# Substitutions in a nanobody designed against a HEPN domain-containing protein

The target was the SAV_6107 family HEPN domain-containing protein from an unclassified Corynebacterium, possibly a single domain of it.

Target sequence: MGVVVSASTRFQAGQGSAAGFLNRAQVLTREAVQARDHGRLDIALEYAYLASIKVAAAWVSCTVVAKRKRKPRSVFAQLAMVGGEATQWAQRIGAFSQLRCRSLSGLECQLTVEVLDELIELVAEFYNEVDRITVVSYPAAS

Starting nanobody, numbered sequentially along the chain: QVQLVESGGGLVQVGGSLRLSCVVSGSVSSMLLIGWYRQAPGKRREMVADIGNYGITNYAGSVKGRFTISRDNAKKTSYLQMNNVKPEDTGVYYCRLLSSGLYWGQGTQVTVSS

Predicted complex (target, then binder):
């Protein structure tokens, strides 16, 4: 259990740090909410999806999966490799990604404010989980 | 469940200052994004300022340099410091939170008088 960090480690160093990814997710989530407020639901969907990518990248960046020589290009596939709760999150977000793909392919997509709000809230829940994980393990971010 | 309560609104003279507070209560994990919107009579509600979990701020152009947003995570509170207020700042100011949901406060009236 518990506390790990006794000195800075190279795992948290550099451009790909969890804090950096979570900062980007925060900005993208702001853009999703603004697009949602202006009735631009398709734009909001794209921003929410992009935010979820950054949250997943933050989690992966704290694991050995980030350092593998061979790994899938998709960050959600990488997240699924982490195992446990991370795999479940990759699946929940994957269901949302399928809705996006149907919309882009011209298939009927029932994108309403209610559906979009569920997604934004799911992304916020995902963000909160990853923020909790990375703060406990790597408290250097602020 | 989750409640946002604004306070600090009221009457203020042109050029004066006012500080708004928004206290978040209830079961709230992380406050991903908290901010302030305002609505003048006959106009749409507009973003004024917001601040993210890691301190990244965003301001509407009309208030940049005059208003400052801050947050105190321990108190689950956001502050909006309004300086050098103008008549066009008059309106109802609403706190908004993104956490595990999207939430609004009930609003507090700010009236800028000559």
């Amino acid at each position: 259990m518990g506390v790990v960090v006794s000195a800075s480690t190279r795992f948290q160093a550099g451009q790909g740090s969890a804090a950096g990814f979570l900062n980007r997710a925060q900005v993208l989530t702001r853009e999703a909410v603004q697009a949602r407020d202006h009735g631009r639901l398709d734009i909001a969907l794209e921003y929410a999806y992009l935010a979820s990518i950054k949250v997943a990248a933050a989690w992966v960046s704290c694991t050995v999966v980030a350092k593998r020589k061979r790994k899938p290009r998709s960050v959600f596939a990488q997240l699924a490799m982490v195992g446990g709760e991370a795999t479940q999150w990759a699946q929940r977000i994957g269901a949302f990604s399928q809705l996006r793909c149907r919309s882009l392919s011209g298939l009927e997509c029932q994108l309403t404010v209610e559906v979009l709000d569920e997604l934004i809230e799911l992304v916020a829940e995902f963000y909160n989980e990853v923020d909790r994980i990375t703060v406990v393990s790597y408290p250097a971010a602020s | 469940q989750v409640q946002l309560v604004e306070s600090g609104g009221g009457l203020v003279q042109v050029g004066g200052s006012l500080r708004l507070s928004c206290v978040v209560s209830g079961s709230v994990s992380s406050m991903l994004l908290i901010g302030w919107y305002r609505q003048a009579p006959g106009k749409r509600r507009e973003m004024v300022a917001d601040i993210g979990n890691y301190g990244i701020t965003n301001y509407a152009g009309s208030v940049k340099g005059r208003f400052t947003i801050s947050r105190d995570n321990a108190k689950k509170t956001s502050y909006l410091q309004m300086n050098n207020v103008k008549p066009e700042d008059t309106g109802v100011y609403y706190c908004r939170l993104l956490s595990s949901g999207l939430y609004w406060g009930q609003g507090t009236q700010v009236t800028v008088s000559s």

All structures and outcomes here came from computation, and no affinity was measured.

## 1. N53L

The first round replaced N53, in the nanobody's CDR2, with leucine. The asparagine lay against target Y127 and hydrogen-bonded to D131, with a backbone hydrogen bond to Q26. Much weaker binding was computed for N53L, so the starting design remained the current lead.

Only the backbone bond survived. Nanobody Y54 also came away from target L22 and N23, and nanobody S30 from N128, so the cost probably reflected loosening beyond the substituted residue.

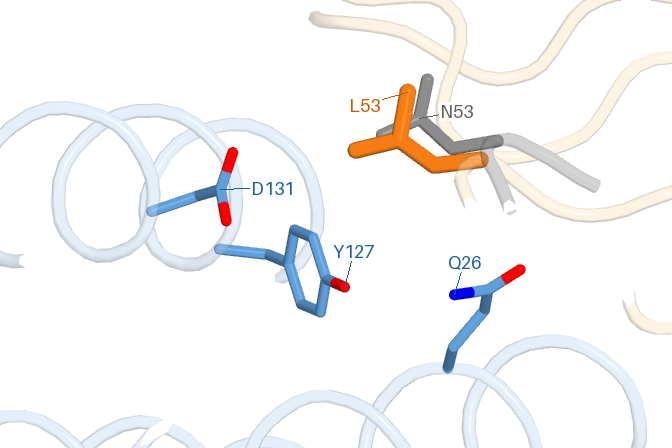
N53L near target Q26, Y127 and D131, with the old side chain gray, the new one orange and target residues blue. These views use one predicted model apiece and draw its polar contacts as dashes; some don't hold up in repeat predictions, and the text doesn't count them.

## 2. Y54N

Next door, Y54 rested on target L22 and N23 and hydrogen-bonded to D131. The Y54N variant was predicted to bind more avidly and became the current lead.

N54 hydrogen-bonded to target N23 and Q26, suggesting that a small polar group suited these two amides better than a ring did. Nanobody L33 reached Q26, and framework Y37 gained a hydrogen bond to target D37. Nanobody N53 lost its bond to D131 and traded its backbone bond to Q26 for a side-chain one.

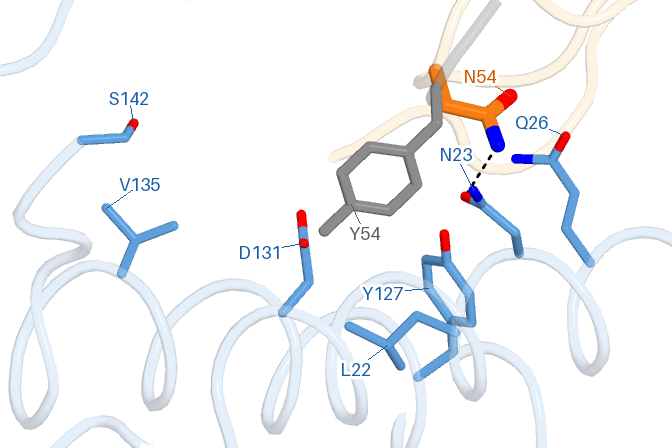
Y54N with target L22, N23, Q26, Y127 and D131.

## 3. D50A

This round examined alanine in place of CDR2 residue D50, which lay against target R30 and formed a salt bridge with it. Predicted binding was essentially unaffected, and the lead kept D50.

A50 still touched R30. The salt bridge was gone, as were the contacts of nanobody L32 with target T29 and of N53 with Y127. The ion pair apparently contributed little overall, perhaps because burying charges costs much of what pairing them returns.

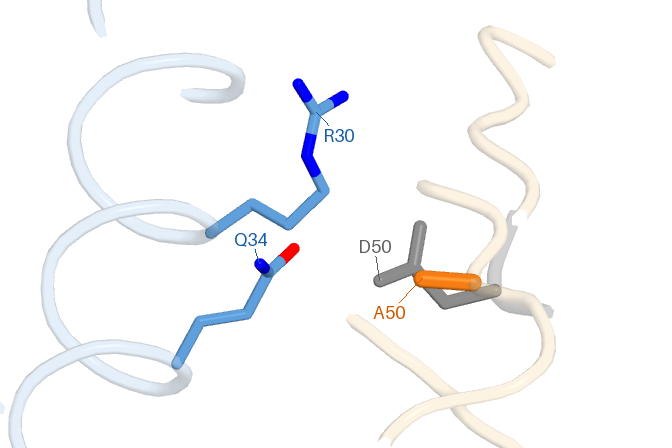
D50A beside target R30 and Q34.

## 4. R96Q

In CDR3, R96 formed a salt bridge with target D37 while sitting near the like charge of target R36. Modeling suggested that, upon R96Q, the nanobody lost a great deal of affinity, and the substitution was dropped.

Glutamine only grazed target V33 and D37, and nanobody N53 no longer rested on Y127. The salt bridge seemed to be worth more than any relief from repulsion.

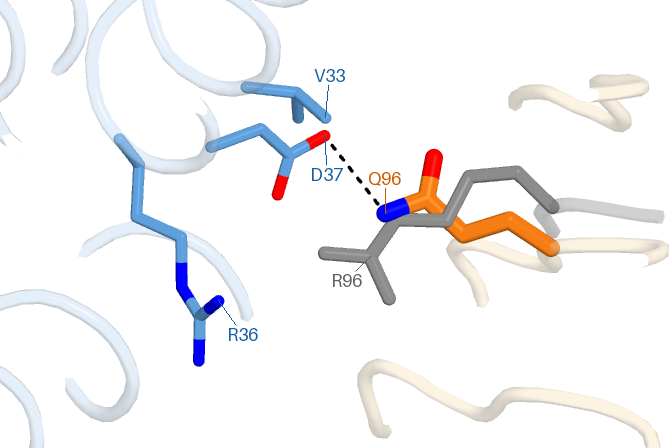
R96Q with target V33, R36 and D37.

## 5. S30D

S30, in CDR1, lay against target N128 and hydrogen-bonded to it. Computed binding for S30D was about the same, and the current lead stood.

Aspartate stayed on N128 and exchanged the hydrogen bond for a salt bridge to target R132. Nanobody L32 and N53 lost their packing on T29 and Y127, respectively, so gains and losses may have cancelled.

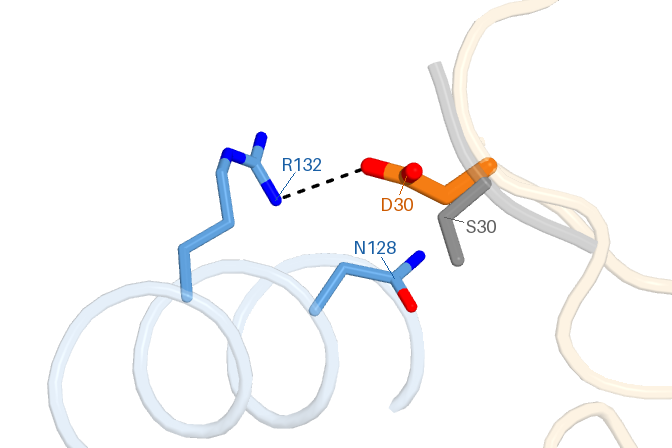
S30D beside target N128 and R132.

## 6. D50N

Nanobody D50, the partner of target R30, was next changed to its amide. The D50N variant was expected to bind far less avidly than the current lead and was set aside.

N50 made no stable contact with the target, and the nanobody shifted. Its L33 left target Q26 and T29, and S30 lost the hydrogen bond to N128. Since alanine had been tolerated, the missing charge alone could not account for this, and the contacts did not reveal why the pose moved.

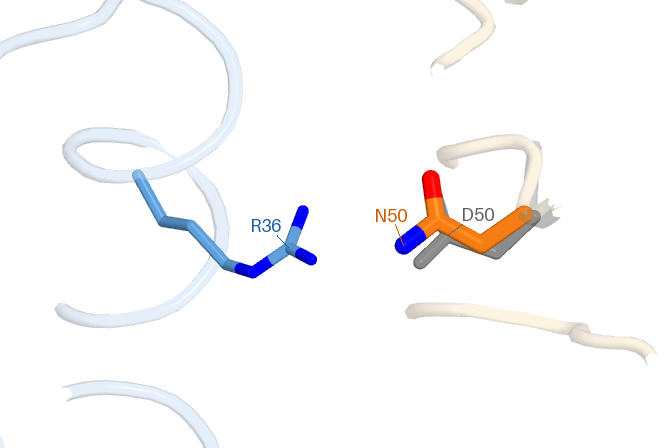
D50N with target R36, the old nanobody laid onto the new pose.

## 7. D50E

Here D50E was examined, lengthening the acid that paired with target R30 by one methylene. Predicted binding was diminished, and aspartate stayed.

E50 kept both the packing and the salt bridge. However, nanobody L33 and N53 lost their contacts with target Q26, and N54 lost its bond to N23 while settling against Q26. The extra length probably disturbed this neighboring network.

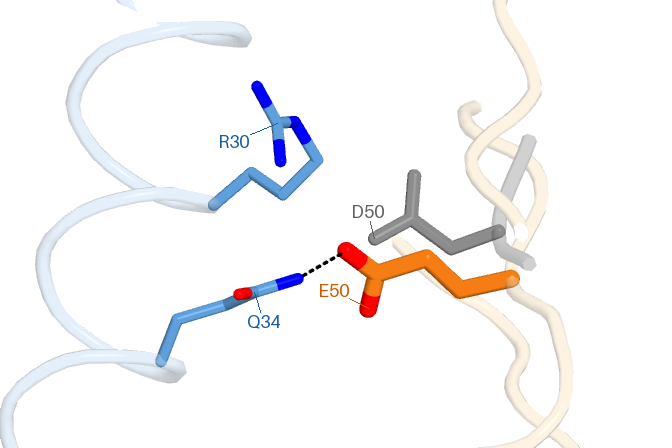
D50E beside target R30 and Q34.

## 8. L98Y

L98, in CDR3, sat on the nonpolar helical patch formed by target I120 and A124. With L98Y, the modeled affinity fell sharply, so leucine was retained.

The tyrosine left that patch for target V33. Nanobody S30 moved from N128 to A124, L102 reached R36, L33 left Q26, and N53 lost its bond to Y127. The ring was likely too large for the space that leucine had filled.

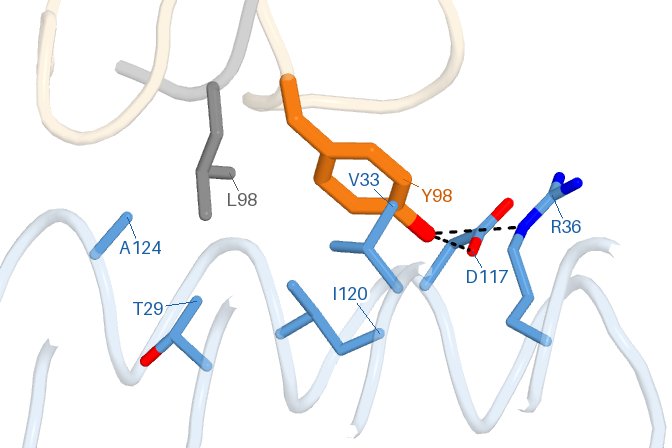
L98Y among target T29, V33, R36, D117, I120 and A124.

## 9. S99R

The adjacent CDR3 residue, S99, only brushed target A124 and N128. Far weaker binding was computed for S99R, and it was not carried forward.

Arginine lay against target E121 and formed a salt bridge, but the pose shifted. Nanobody Y37 lost its hydrogen bond to D37, and N53 lost those to Q26 and Y127. Accommodating the long side chain apparently cost more than the ion pair supplied.

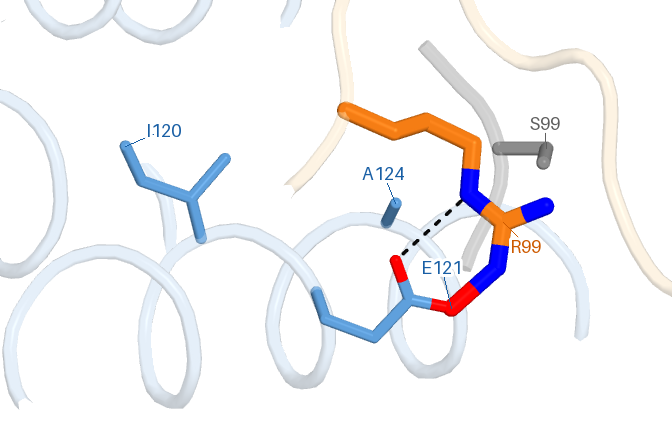
S99R with target I120, E121 and A124, the old nanobody laid onto the new pose.

## 10. L102R

Further along CDR3, L102 lay against target V33 and D117. The L102R variant was predicted to bind less avidly than the current lead, which stayed in place.

R102 formed a salt bridge with D117 but gave up V33, and the nanobody shifted. Its S29 reached target E121 and E125, S30 exchanged N128 for the backbone of A124, and Y37 lost its bond to D37. These new contacts seemed a poor trade for the nonpolar one and the earlier pose.

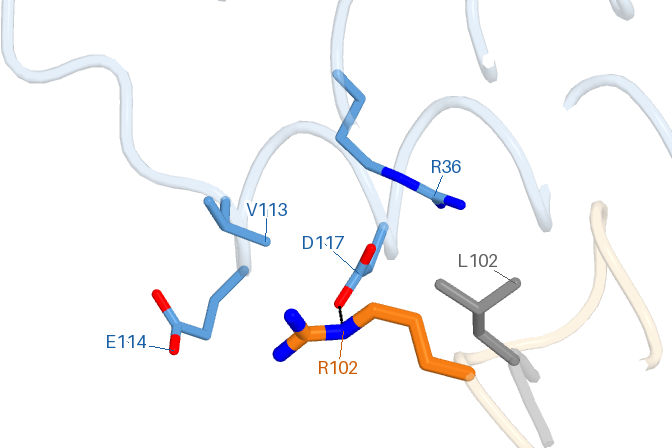
L102R with target R36, V113, E114 and D117, the old nanobody laid onto the new pose.

## 11. L102I

This round examined L102I, an isomer of the leucine that spanned target V33 and D117. Predicted binding was reduced, and the lead kept L102.

Isoleucine lost both contacts and rested on target E121 instead. Hydrophobicity alone was apparently insufficient, and branching closer to the backbone may have put V33 out of reach.

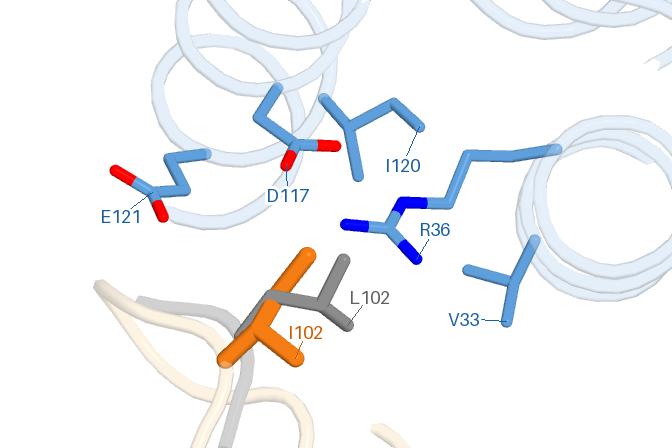
L102I among target V33, R36, D117, I120 and E121.

## 12. D50Y

Tyrosine then replaced nanobody D50, opposite its salt-bridge partner, target R30. Modeling suggested a large loss of affinity upon D50Y, which was discarded.

No reliable pose emerged, so contacts could not be assigned. Crowding by the ring was a plausible cause, given that alanine was tolerated and glutamate was already unfavorable.

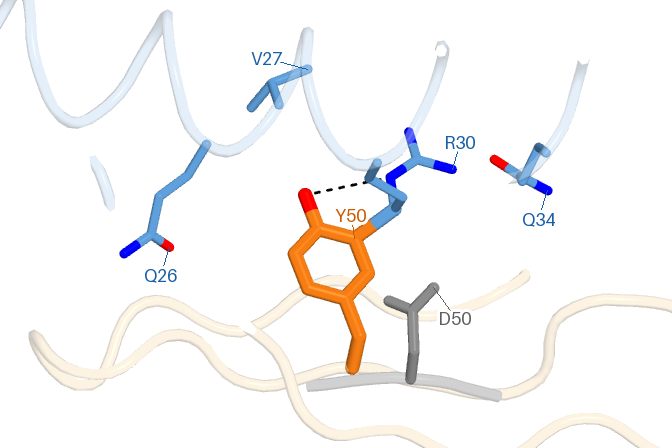
D50Y with target Q26, V27, R30 and Q34.

## 13. S30W

Nanobody S30, which touched and hydrogen-bonded to target N128, was changed to tryptophan. Tighter binding was computed for S30W, and it joined Y54N in the current lead.

The indole spread across target A124, E125 and N128. Covering more of this helix probably outweighed the loss of the serine's hydrogen bond, and of the contacts of nanobody L32 with T29 and N53 with Y127.

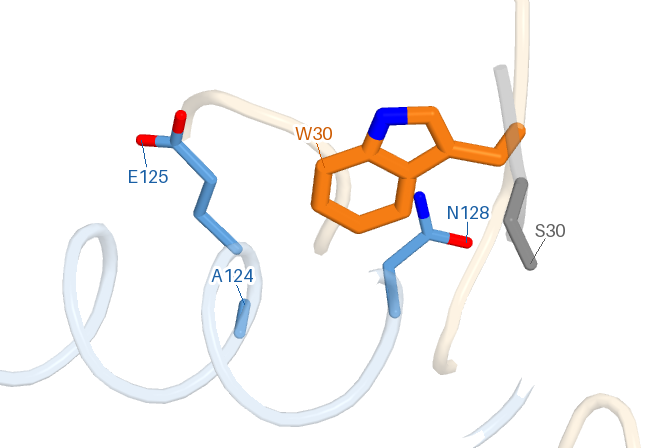
S30W with target A124, E125 and N128.

## 14. N54T

In CDR2, N54 hydrogen-bonded to target N23 and Q26. The N54T variant was expected to bind about as well as the current lead, which kept asparagine.

Threonine bonded to the same two residues, suggesting that either small polar side chain could serve. Nanobody N53 regained target Y127 and I56 reached Q26, while L32 and L33 came away from Q26.

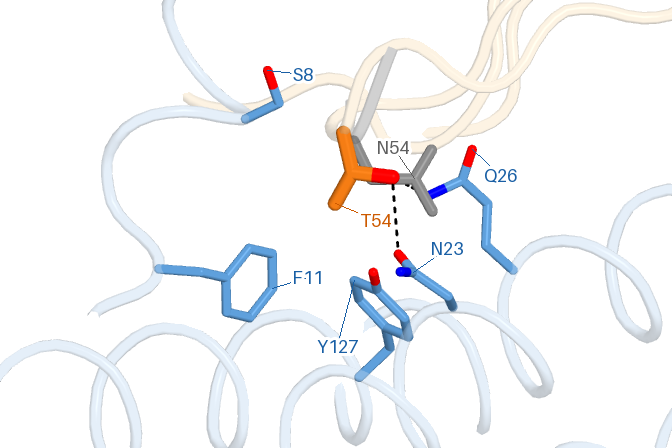
N54T with target N23, Q26 and Y127, the old nanobody laid onto the new pose.

## 15. W30T

Here W30T was examined, removing the CDR1 indole that covered target A124, E125 and N128. Predicted binding was greatly diminished, so tryptophan stayed.

Threonine touched only N128, and the pose shifted. This supported the idea that broad coverage mattered, although it did not fully explain so large a drop when serine had once held the position.

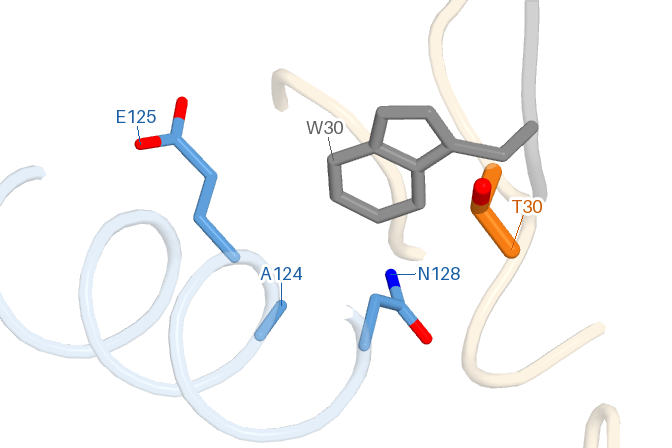
W30T with target A124, E125 and N128.

## 16. N53M

In the current lead, the one contact of nanobody N53 was a hydrogen bond to target Q26. Modeling suggested that affinity was retained upon N53M, and the lead was unchanged.

Methionine made a backbone hydrogen bond to Q26 and lay against target Y127 and D131, while nanobody N54 added packing on Q26. Its flexibility may explain why it fared better than leucine, but leucine was tried in the starting design, where N53 had more contacts to lose.

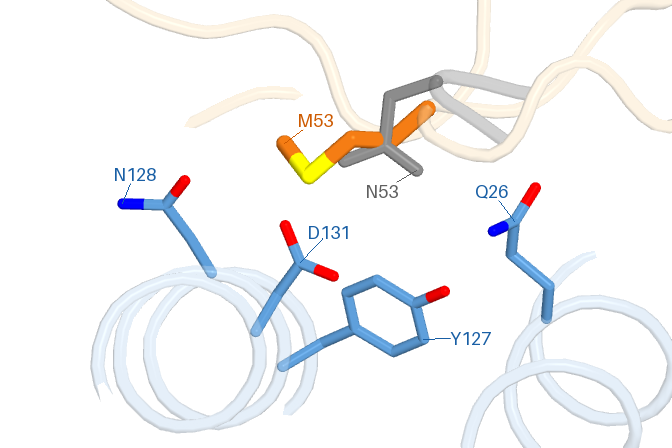
N53M with target Q26, Y127, N128 and D131.

## 17. N53D

Aspartate was also tried in place of nanobody N53 and its hydrogen bond to target Q26. Computed binding for N53D was about the same, and asparagine was kept.

D53 hydrogen-bonded to target Q26 and Y127 and rested on the Y127 ring. It also sat near the negative charge of target D131, which may have offset the added contacts.

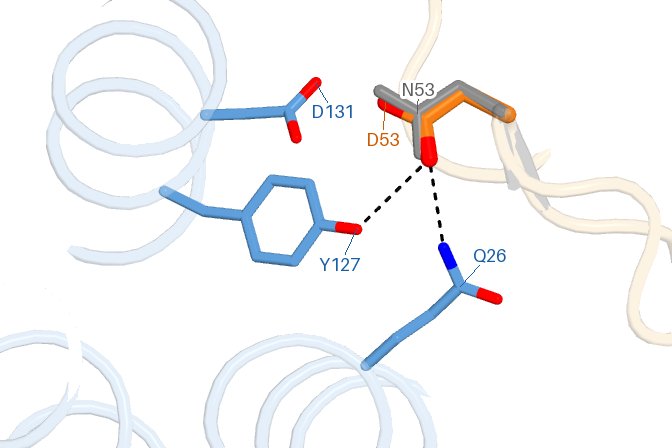
N53D with target Q26, Y127 and D131.

## The resulting design and the target's preferences

The best design carried Y54N and S30W. It was predicted to bind far better than the starting nanobody, with a confidently modeled interface.

Final sequence: QVQLVESGGGLVQVGGSLRLSCVVSGSVSWMLLIGWYRQAPGKRREMVADIGNNGITNYAGSVKGRFTISRDNAKKTSYLQMNNVKPEDTGVYYCRLLSSGLYWGQGTQVTVSS

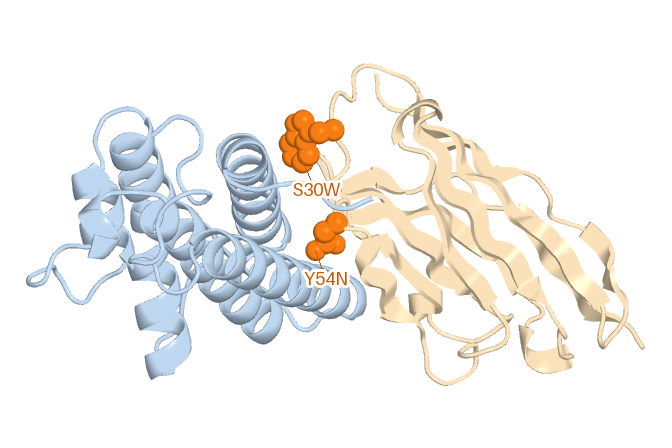
The whole final complex, with the target pale blue, the nanobody pale orange and side chains that differ from the start as orange spheres.

The predictions favored a broad aromatic side chain at nanobody position 30, covering target A124, E125 and N128, and a small polar one at 54, bonding to N23 and Q26. In CDR3 they favored arginine at 96 for target D37, leucine at 98 for I120 and A124, and leucine at 102 for V33 and D117. Nanobody L32, L33, I56 and N58, with framework Y37, M47 and W104, also made contact but were never varied.

Position 50, facing target R30, accepted aspartate or alanine, whereas asparagine, glutamate and tyrosine all lowered predicted binding. Position 53 tolerated asparagine, methionine or aspartate in the final background, though leucine had fared badly in the starting one.

The models argued against threonine at 30, glutamine at 96, tyrosine at 98, isoleucine at 102 and arginine at 99 or 102. None of the newly introduced salt bridges improved predicted binding, and both gains came from uncharged side chains that appeared to fit the local helical surface.